Target, a bacterial PemK/MazF family toxin of a type II toxin-antitoxin system: MNRGEVWWAQLPGLKGRRPVLLLTRTAVIGYRTSVTVAPLTRTIREIRSHVRLGANDGVPKESAVNLDDLQTIAKKRLVRHVTTLSRSRMQQVDEAIRFALALPPFQKDAP

Starting design, an 86-residue minibinder: SREELEELEWEAYMALWVLMRDSELAEEIFRAIRESGKVLSAEEIARAVAPYVKEENEEFLSLAAEILAEYMRVRAEVEREEAERR

A model of the two together, with the target as the first chain:
């Protein structure tokens, strides 16, 4: 179980059962009972806090990761591995997280 | 509602695809379900698909069967409601 994996989850409440993207840093996942995730949604929007996924990502229906909706859930709620996102896709996810949380962009030349 | 049905359809297709790990088989099964109009229990669905499942994950098989059963039930309800309004 690593950061960047998409898993089927049983989320709390009636919003229930959908793939989620695992965001907790890999080094600590084994030691924790909870993880931070973002849900996939069928609603496709042209906004910077969403990342669109498709067949090339291992997601057979058009979907988006919603980084405005970060959740902490028990690891046991992750039922089945679906796919693992590429490094390139995870770079897009990282930028979407920075936007969603109003964080400064990554800067290579920081003083 | 129609929105609820569309959400369930997306969930059902995704779950079936993950369950089968065979895109042609998943498409064929899902098309058959859509065309039949049948309403099956989760147990009936699980039993029917179990021979075709490539890996053992009883928890996910149960979850996928529940999603498919709910899709079938809600589809029947929405279609009945739309027919009654005409």
């Amino acid at each position: 179980m690593n950061r960047g994996e998409v898993w089927w989850a049983q989320l709390p409440g009636l919003k229930g059962r959908r793939p989620v993207l695992l965001l907790t840093r890999t080094a600590v996942i084994g030691y924790r009972t909870s993880v931070t995730v973002a849900p996939l949604t069928r609603t496709i929007r042209e906004i910077r806090s969403h990342v669109r996924l498709g067949a090339n990502d291992g997601v057979p229906k058009e979907s988006a990761v919603n980084l405005d909706d970060l959740q902490t859930i028990a690891k046991k709620r992750l039922v089945r591995h679906v796919t693992t996102l590429s490094r390139s896709r995870m770079q897009q996810v990282d930028e979407a997280i920075r936007f969603a949380l109003a964080l400064p962009p990554f800067q290579k030349d920081a003083p | 509602s129609r929105e609820e049905l569309e959400e369930l359809e997306w969930e059902a297709y995704m779950a079936l695809w993950v369950l089968m790990r065979d895109s042609e088989l998943a498409e064929e099964i899902f098309r058959a379900i859509r065309e039949s109009g049948k309403v099956l229990s989760a147990e009936e669905i699980a039993r029917a698909v179990a021979p075709y499942v490539k890996e053992e994950n009883e928890e996910f098989l149960s979850l996928a069967a529940e999603i498919l059963a709910e899709y079938m039930r809600v589809r029947a309800e929405v279609e009945r409601e739309e027919a009654e309004r005409r």

The site combined hydrophobic target residues, including Trp8, Pro60, Val79 and Val82, with the basic Arg17, Arg18, Arg42, Lys61 and Arg80. The binder engaged it mainly through helices 1 and 4. All structures and changes in binding reported here were predicted, not measured. Each candidate introduced substitutions into the best binder so far, termed the parent sequence, which was replaced only where stated.

## Candidate 1

When p.Trp10His, p.Met14Phe, p.Ala15Phe and p.Glu59Tyr were applied, predicted binding fell sharply. In the parent, Trp10 lay against target Leu40 to Arg42, Met14 and Ala15 against target Trp8, and Glu59 against target Val79. The variant could not be placed reliably, so crowding around target Trp8 remained only a possible cause.

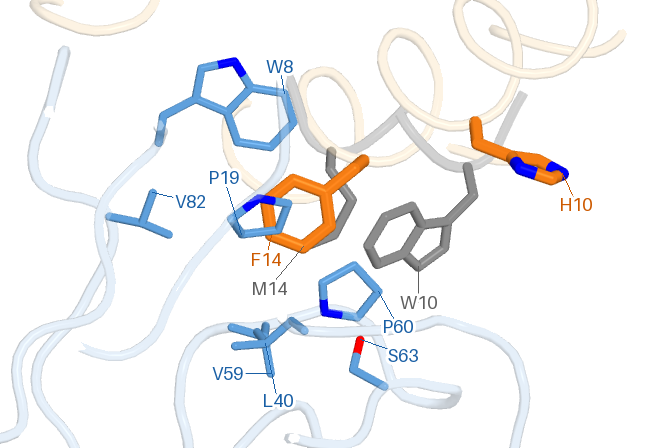
Substitutions p.Met14Phe and p.Trp10His, with old side chains gray, new ones orange and target residues, including Trp8, Pro60 and Ser63, blue. These views use one predicted model apiece and draw its polar contacts as dashes; some don't hold up in repeat predictions, and the text doesn't count them.

## Candidate 2

The p.Glu11Arg variant outperformed the parent sequence in predicted binding and replaced it. Binder Glu11 had formed salt bridges with target Arg17 and Arg18. Arginine instead packed against target Trp8 and Arg18 and hydrogen-bonded to the target backbone at Leu14 and Arg17, which apparently outweighed the like charge nearby.

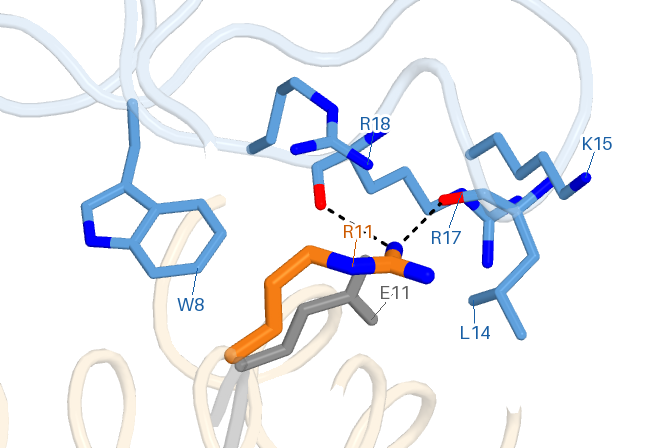
Substitution p.Glu11Arg with target Trp8, Leu14, Arg17 and Arg18.

## Candidate 3

The combination of p.Leu8Asp, p.Met14Val, p.Arg21Ala and p.Phe60Tyr was predicted to be strongly affinity-reducing. Binder Leu8 had touched target Leu14, Met14 target Val59 and Pro60, and Phe60 target Trp8 and Arg80. Disturbing this largely hydrophobic packing may have been costly, but no dependable complex emerged to show it.

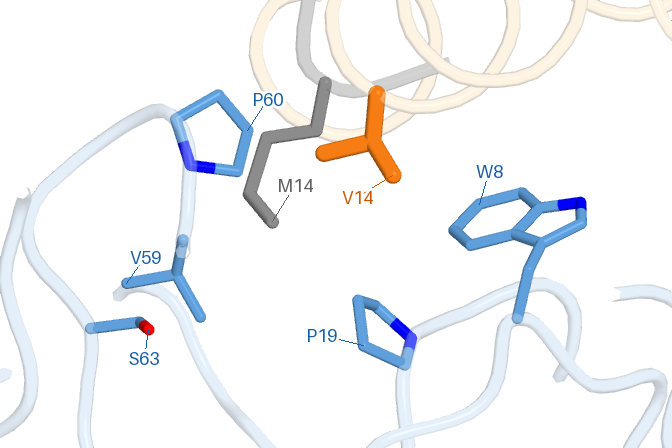
Substitution p.Met14Val with target Trp8, Val59 and Pro60.

## Candidate 4

Predicted binding by the p.Trp10Tyr variant resembled that of the parent sequence. The smaller ring gave up target Leu40, Lys61 and Glu62, but still packed against target Thr41, Arg42 and Ser63 and hydrogen-bonded to the last. New hydrogen bonds from binder Glu7 may have compensated.

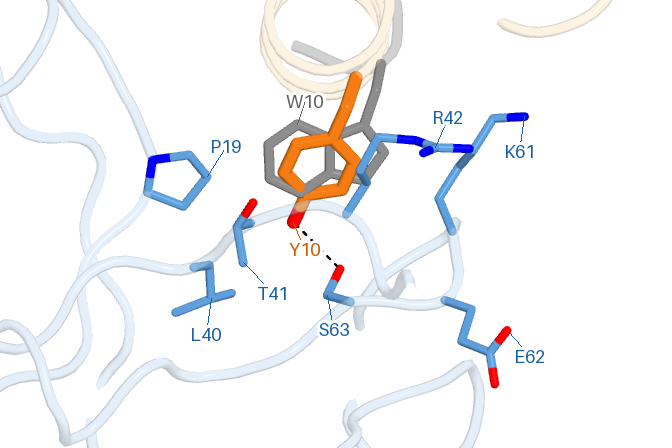
Substitution p.Trp10Tyr with target Thr41, Arg42 and Ser63.

## Candidate 5

The modelled complex suggested that p.Asn57Tyr greatly loosened binding. This binder loop residue exchanged a hydrogen bond to the backbone of target Val79 for packing against target Arg80. Binder Glu55 and Glu59 also lost contacts, suggesting that the bulky ring unsettled its surroundings.

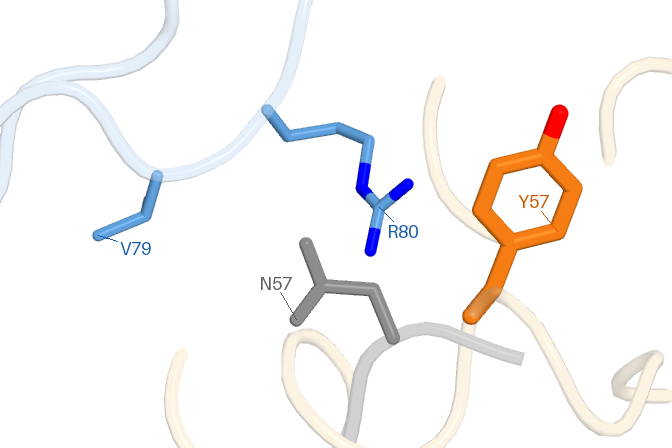
Substitution p.Asn57Tyr with target Val79 and Arg80.

## Candidate 6

With p.Glu55Asp applied, predicted binding stayed flat. The shorter loop side chain lost its packing and salt bridge with target Arg80. That pairing was probably either worth little or offset by new contacts from binder Val18 and Arg21.

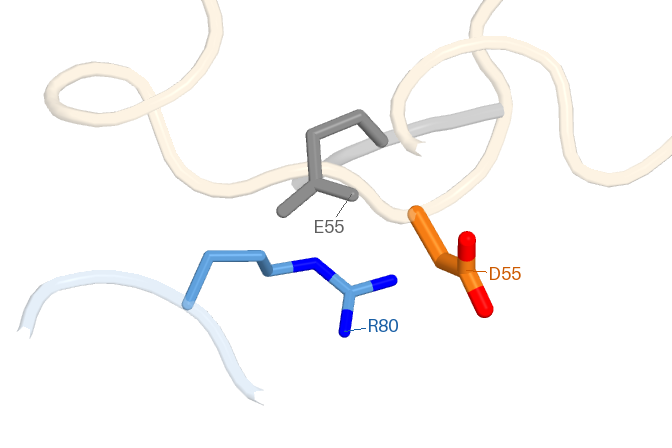
Substitution p.Glu55Asp with target Arg80.

## Candidate 7

The p.Ala15Thr variant underperformed the parent sequence in predicted binding. Both side chains rested against target Trp8, but binder Glu6, Leu8 and Ile67 lost packing contacts. The larger, branched threonine may have nudged helix 1 out of position.

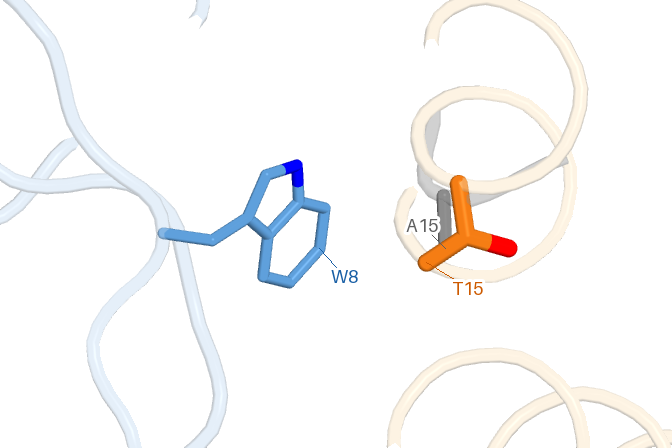
Substitution p.Ala15Thr with target Trp8.

## Candidate 8

The substitution p.Val18Thr was predicted to be affinity-enhancing and was carried forward. In helix 1, valine had contacted target Arg80 and Val82, whereas threonine packed against target Trp8 and hydrogen-bonded to it. Its hydroxyl plausibly gave the indole NH a partner without adding bulk. Binder Arg21 also gained contacts with target Val82.

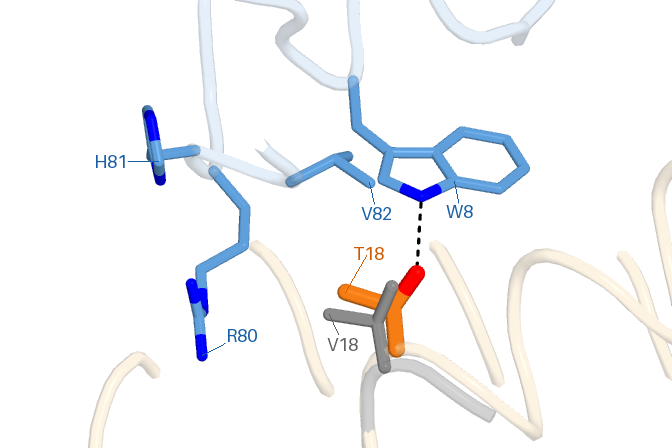
Substitution p.Val18Thr with target Trp8, Arg80 and Val82.

## Candidate 9

Predicted binding with p.Ala15Trp, p.Trp17Met, p.Arg21Trp and p.Phe60Val trailed far behind that of the parent sequence. Binder Ala15 and Phe60 had adjoined target Trp8, Trp17 had covered target Pro60, and Arg21 had hydrogen-bonded to the target backbone at His81 and Val82. Such large size changes could have spoiled the fit, although the variant's placement was too uncertain to tell.

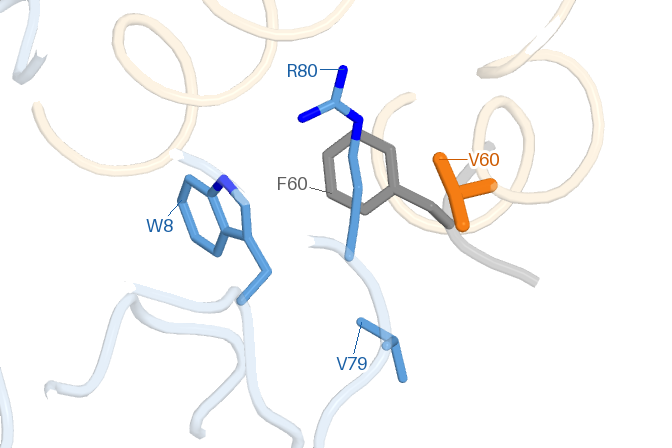
Substitution p.Phe60Val with target Trp8, Val79 and Arg80.

## Candidate 10

Modelling suggested that p.Trp10Tyr, now alongside binder Thr18, left binding essentially unchanged. Tyrosine traded target Leu40 for Lys61 and preserved the hydrogen bond to target Ser63, while binder Glu7 again gained hydrogen bonds. Either aromatic hydrogen-bond donor appeared to suit this position.

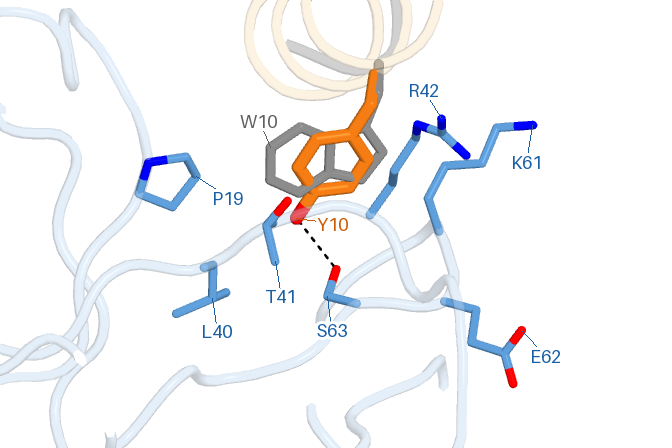
Substitution p.Trp10Tyr with target Leu40, Lys61 and Ser63.

## Candidate 11

When p.Trp10Tyr, p.Arg11Leu, p.Leu63Phe and p.Met72Leu were applied, predicted binding rose, and all four were retained. Binder Leu11 packed against target Trp8 and Arg18, giving up a backbone hydrogen bond but removing a like charge. In helix 4, Phe63 added target Ala9 to leucine's contacts with target Trp8, Gln10, Arg17 and Val79. Binder Tyr10 still hydrogen-bonded to target Ser63, and position 72 made no lasting contact. Fuller packing and reduced repulsion were plausible causes, but no single substitution could be credited.

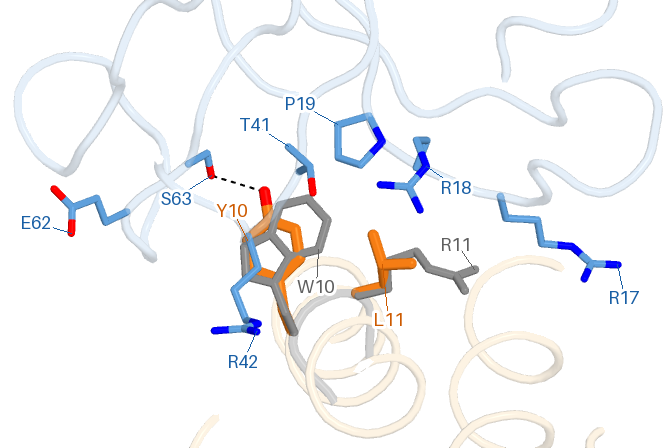
Substitutions p.Trp10Tyr and p.Arg11Leu with target Arg17, Arg18, Arg42 and Ser63.

## Candidate 12

The p.Glu66Asp variant matched the parent sequence in predicted binding. Packing against target Arg17 gave way to a salt bridge, and binder Glu70 paired with the same arginine. Competition from water may have limited the value of these ion pairs.

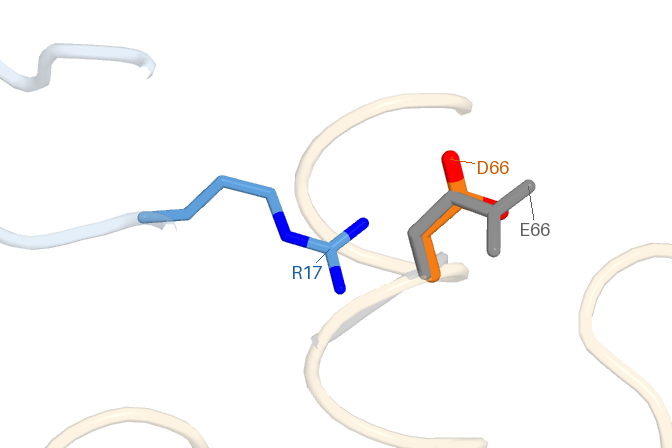
Substitution p.Glu66Asp with target Arg17.

## Candidate 13

The set p.Tyr10Phe, p.Ala15Leu, p.Trp17Phe and p.Phe63Trp was predicted to be strongly affinity-reducing. Without a hydroxyl, binder Phe10 lost the hydrogen bond to target Ser63, along with contact with target Thr41. The other substituted positions kept their partners, but binder Ile67 left target Trp8, perhaps crowded by the larger residues at 15 and 63. The individual contributions were unresolved.

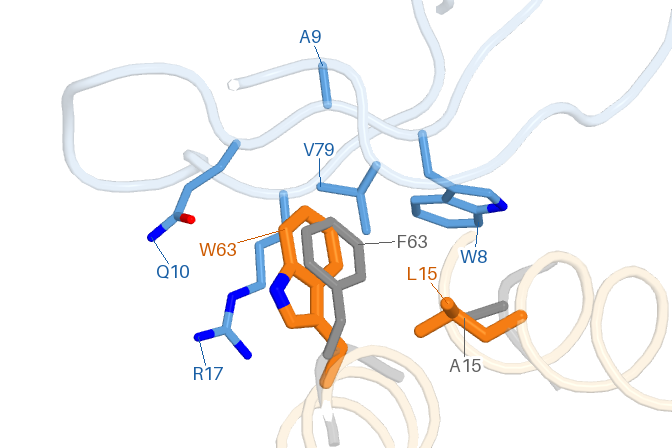
Substitutions p.Phe63Trp and p.Ala15Leu with target Trp8, Gln10, Arg17 and Val79.

## Candidate 14

Predicted binding with p.Tyr10Phe, p.Ala15Leu, p.Phe63Met and p.Ala83Glu trailed that of the parent sequence. The hydrogen bond to target Ser63 again disappeared, and binder Met63 failed to reach target Ala9, Arg17 and Val79. Binder Leu15 remained against target Trp8, while position 83 stayed off the interface. Both polar and packing losses may have contributed.

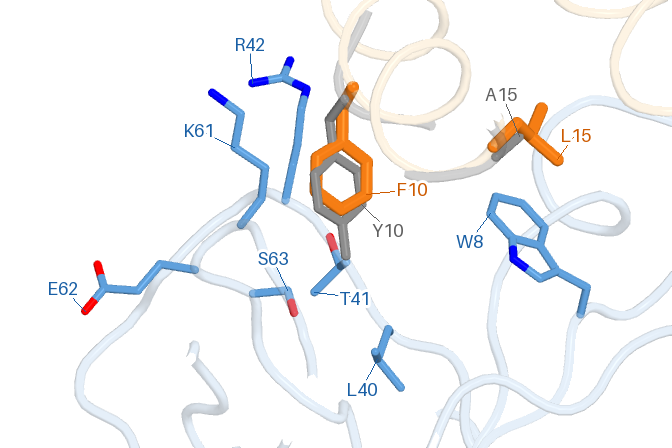
Substitutions p.Tyr10Phe and p.Ala15Leu with target Trp8, Arg42 and Ser63.

## Candidate 15

The modelled complex suggested that p.Glu3Asp did not appreciably alter binding. Near the start of helix 1, glutamate had only grazed target Thr43. Aspartate formed a salt bridge with target Arg42, as did binder Glu7, so extra ion pairs again seemed to offer little.

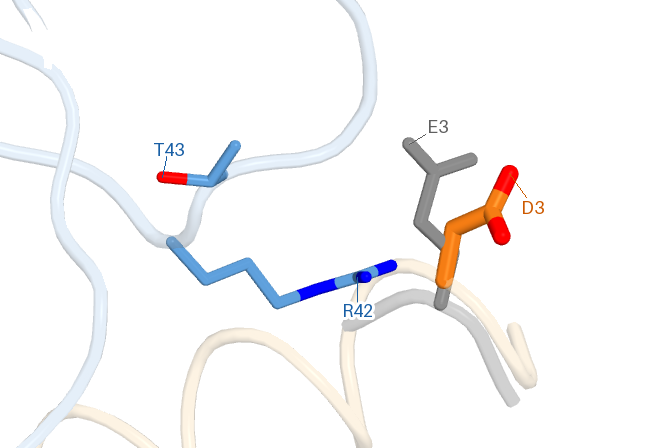
Substitution p.Glu3Asp with target Arg42 and Thr43.

## Candidate 16

With p.Tyr10Glu applied, predicted binding declined. Glutamate stayed against target Arg42 but lost the contacts with target Thr41, Lys61 and Ser63, and binder Glu7 lost its hydrogen bonds. Even among basic neighbours, a negative charge apparently could not replace the ring and its hydroxyl.

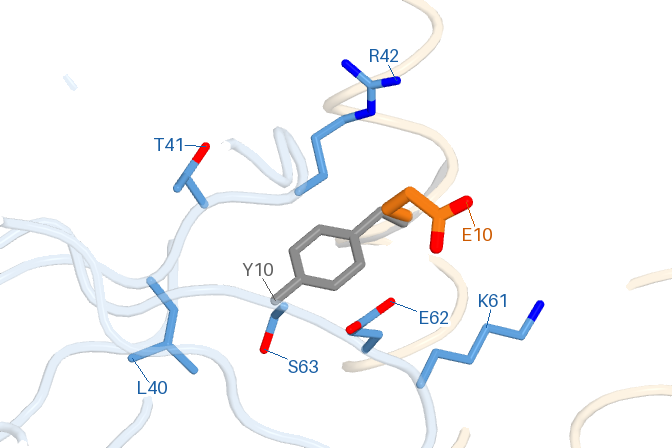
Substitution p.Tyr10Glu with target Thr41, Arg42, Lys61 and Ser63.

## Candidate 17

The p.Ile67Tyr variant fell far short of the parent sequence in predicted binding. Tyrosine kept isoleucine's contacts with target Trp8 and Arg17 and added a hydrogen bond to the latter's backbone. However, binder Glu7 lost its hydrogen bonds and binder Phe63 left target Ala9, suggesting that the ring shifted the wider interface.

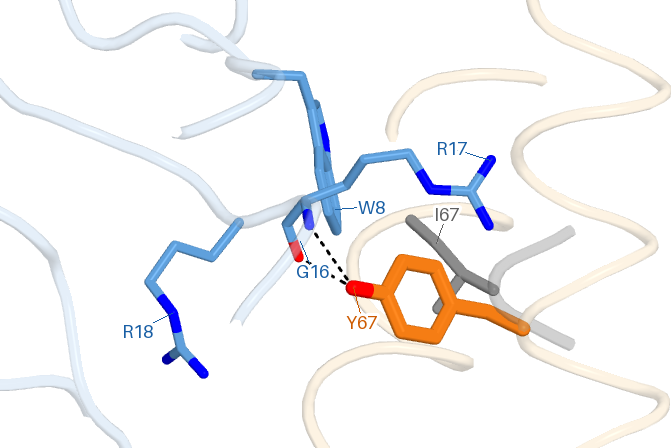
Substitution p.Ile67Tyr with target Trp8 and Arg17.

## Requirements of the site

Candidate 11 was the best design overall, carrying p.Trp10Tyr, p.Glu11Leu, p.Val18Thr, p.Leu63Phe and p.Met72Leu relative to the starting design. Its interface was modelled with confidence, and its predicted binding was far better than at the outset.

Final sequence: SREELEELEYLAYMALWTLMRDSELAEEIFRAIRESGKVLSAEEIARAVAPYVKEENEEFLSFAAEILAEYLRVRAEVEREEAERR

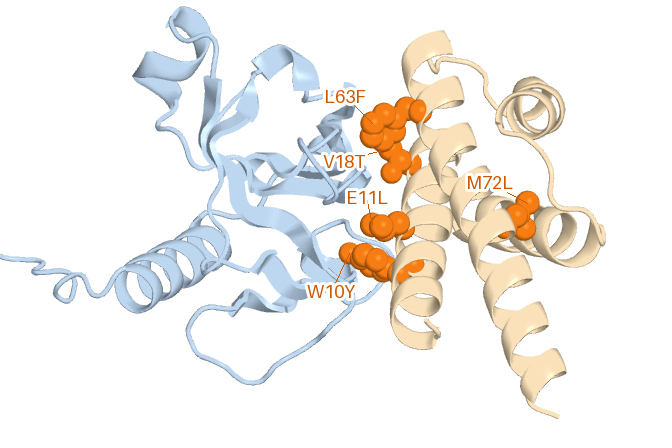
The final complex, with the target pale blue, the binder pale orange and side chains differing from the start as orange spheres.

The predictions favored a binder that enclosed target Trp8 with a small Ala15, a hydrogen-bonding Thr18 and the hydrophobic Leu11, Met14, Phe60, Phe63 and Ile67, although several of these were never tested alone. At binder position 11, packing appeared more useful than complementary charge. Position 10 was best served by an aromatic residue able to hydrogen-bond to target Ser63. Binder Tyr13 and Trp17 covered target Pro60, while binder Glu7 and Arg21 hydrogen-bonded to the target backbone.

The predictions disfavored enlarging binder Ala15, placing tyrosine at 57 or 67, or putting glutamate at 10. Additional salt bridges to the target's arginines brought no clear predicted gain.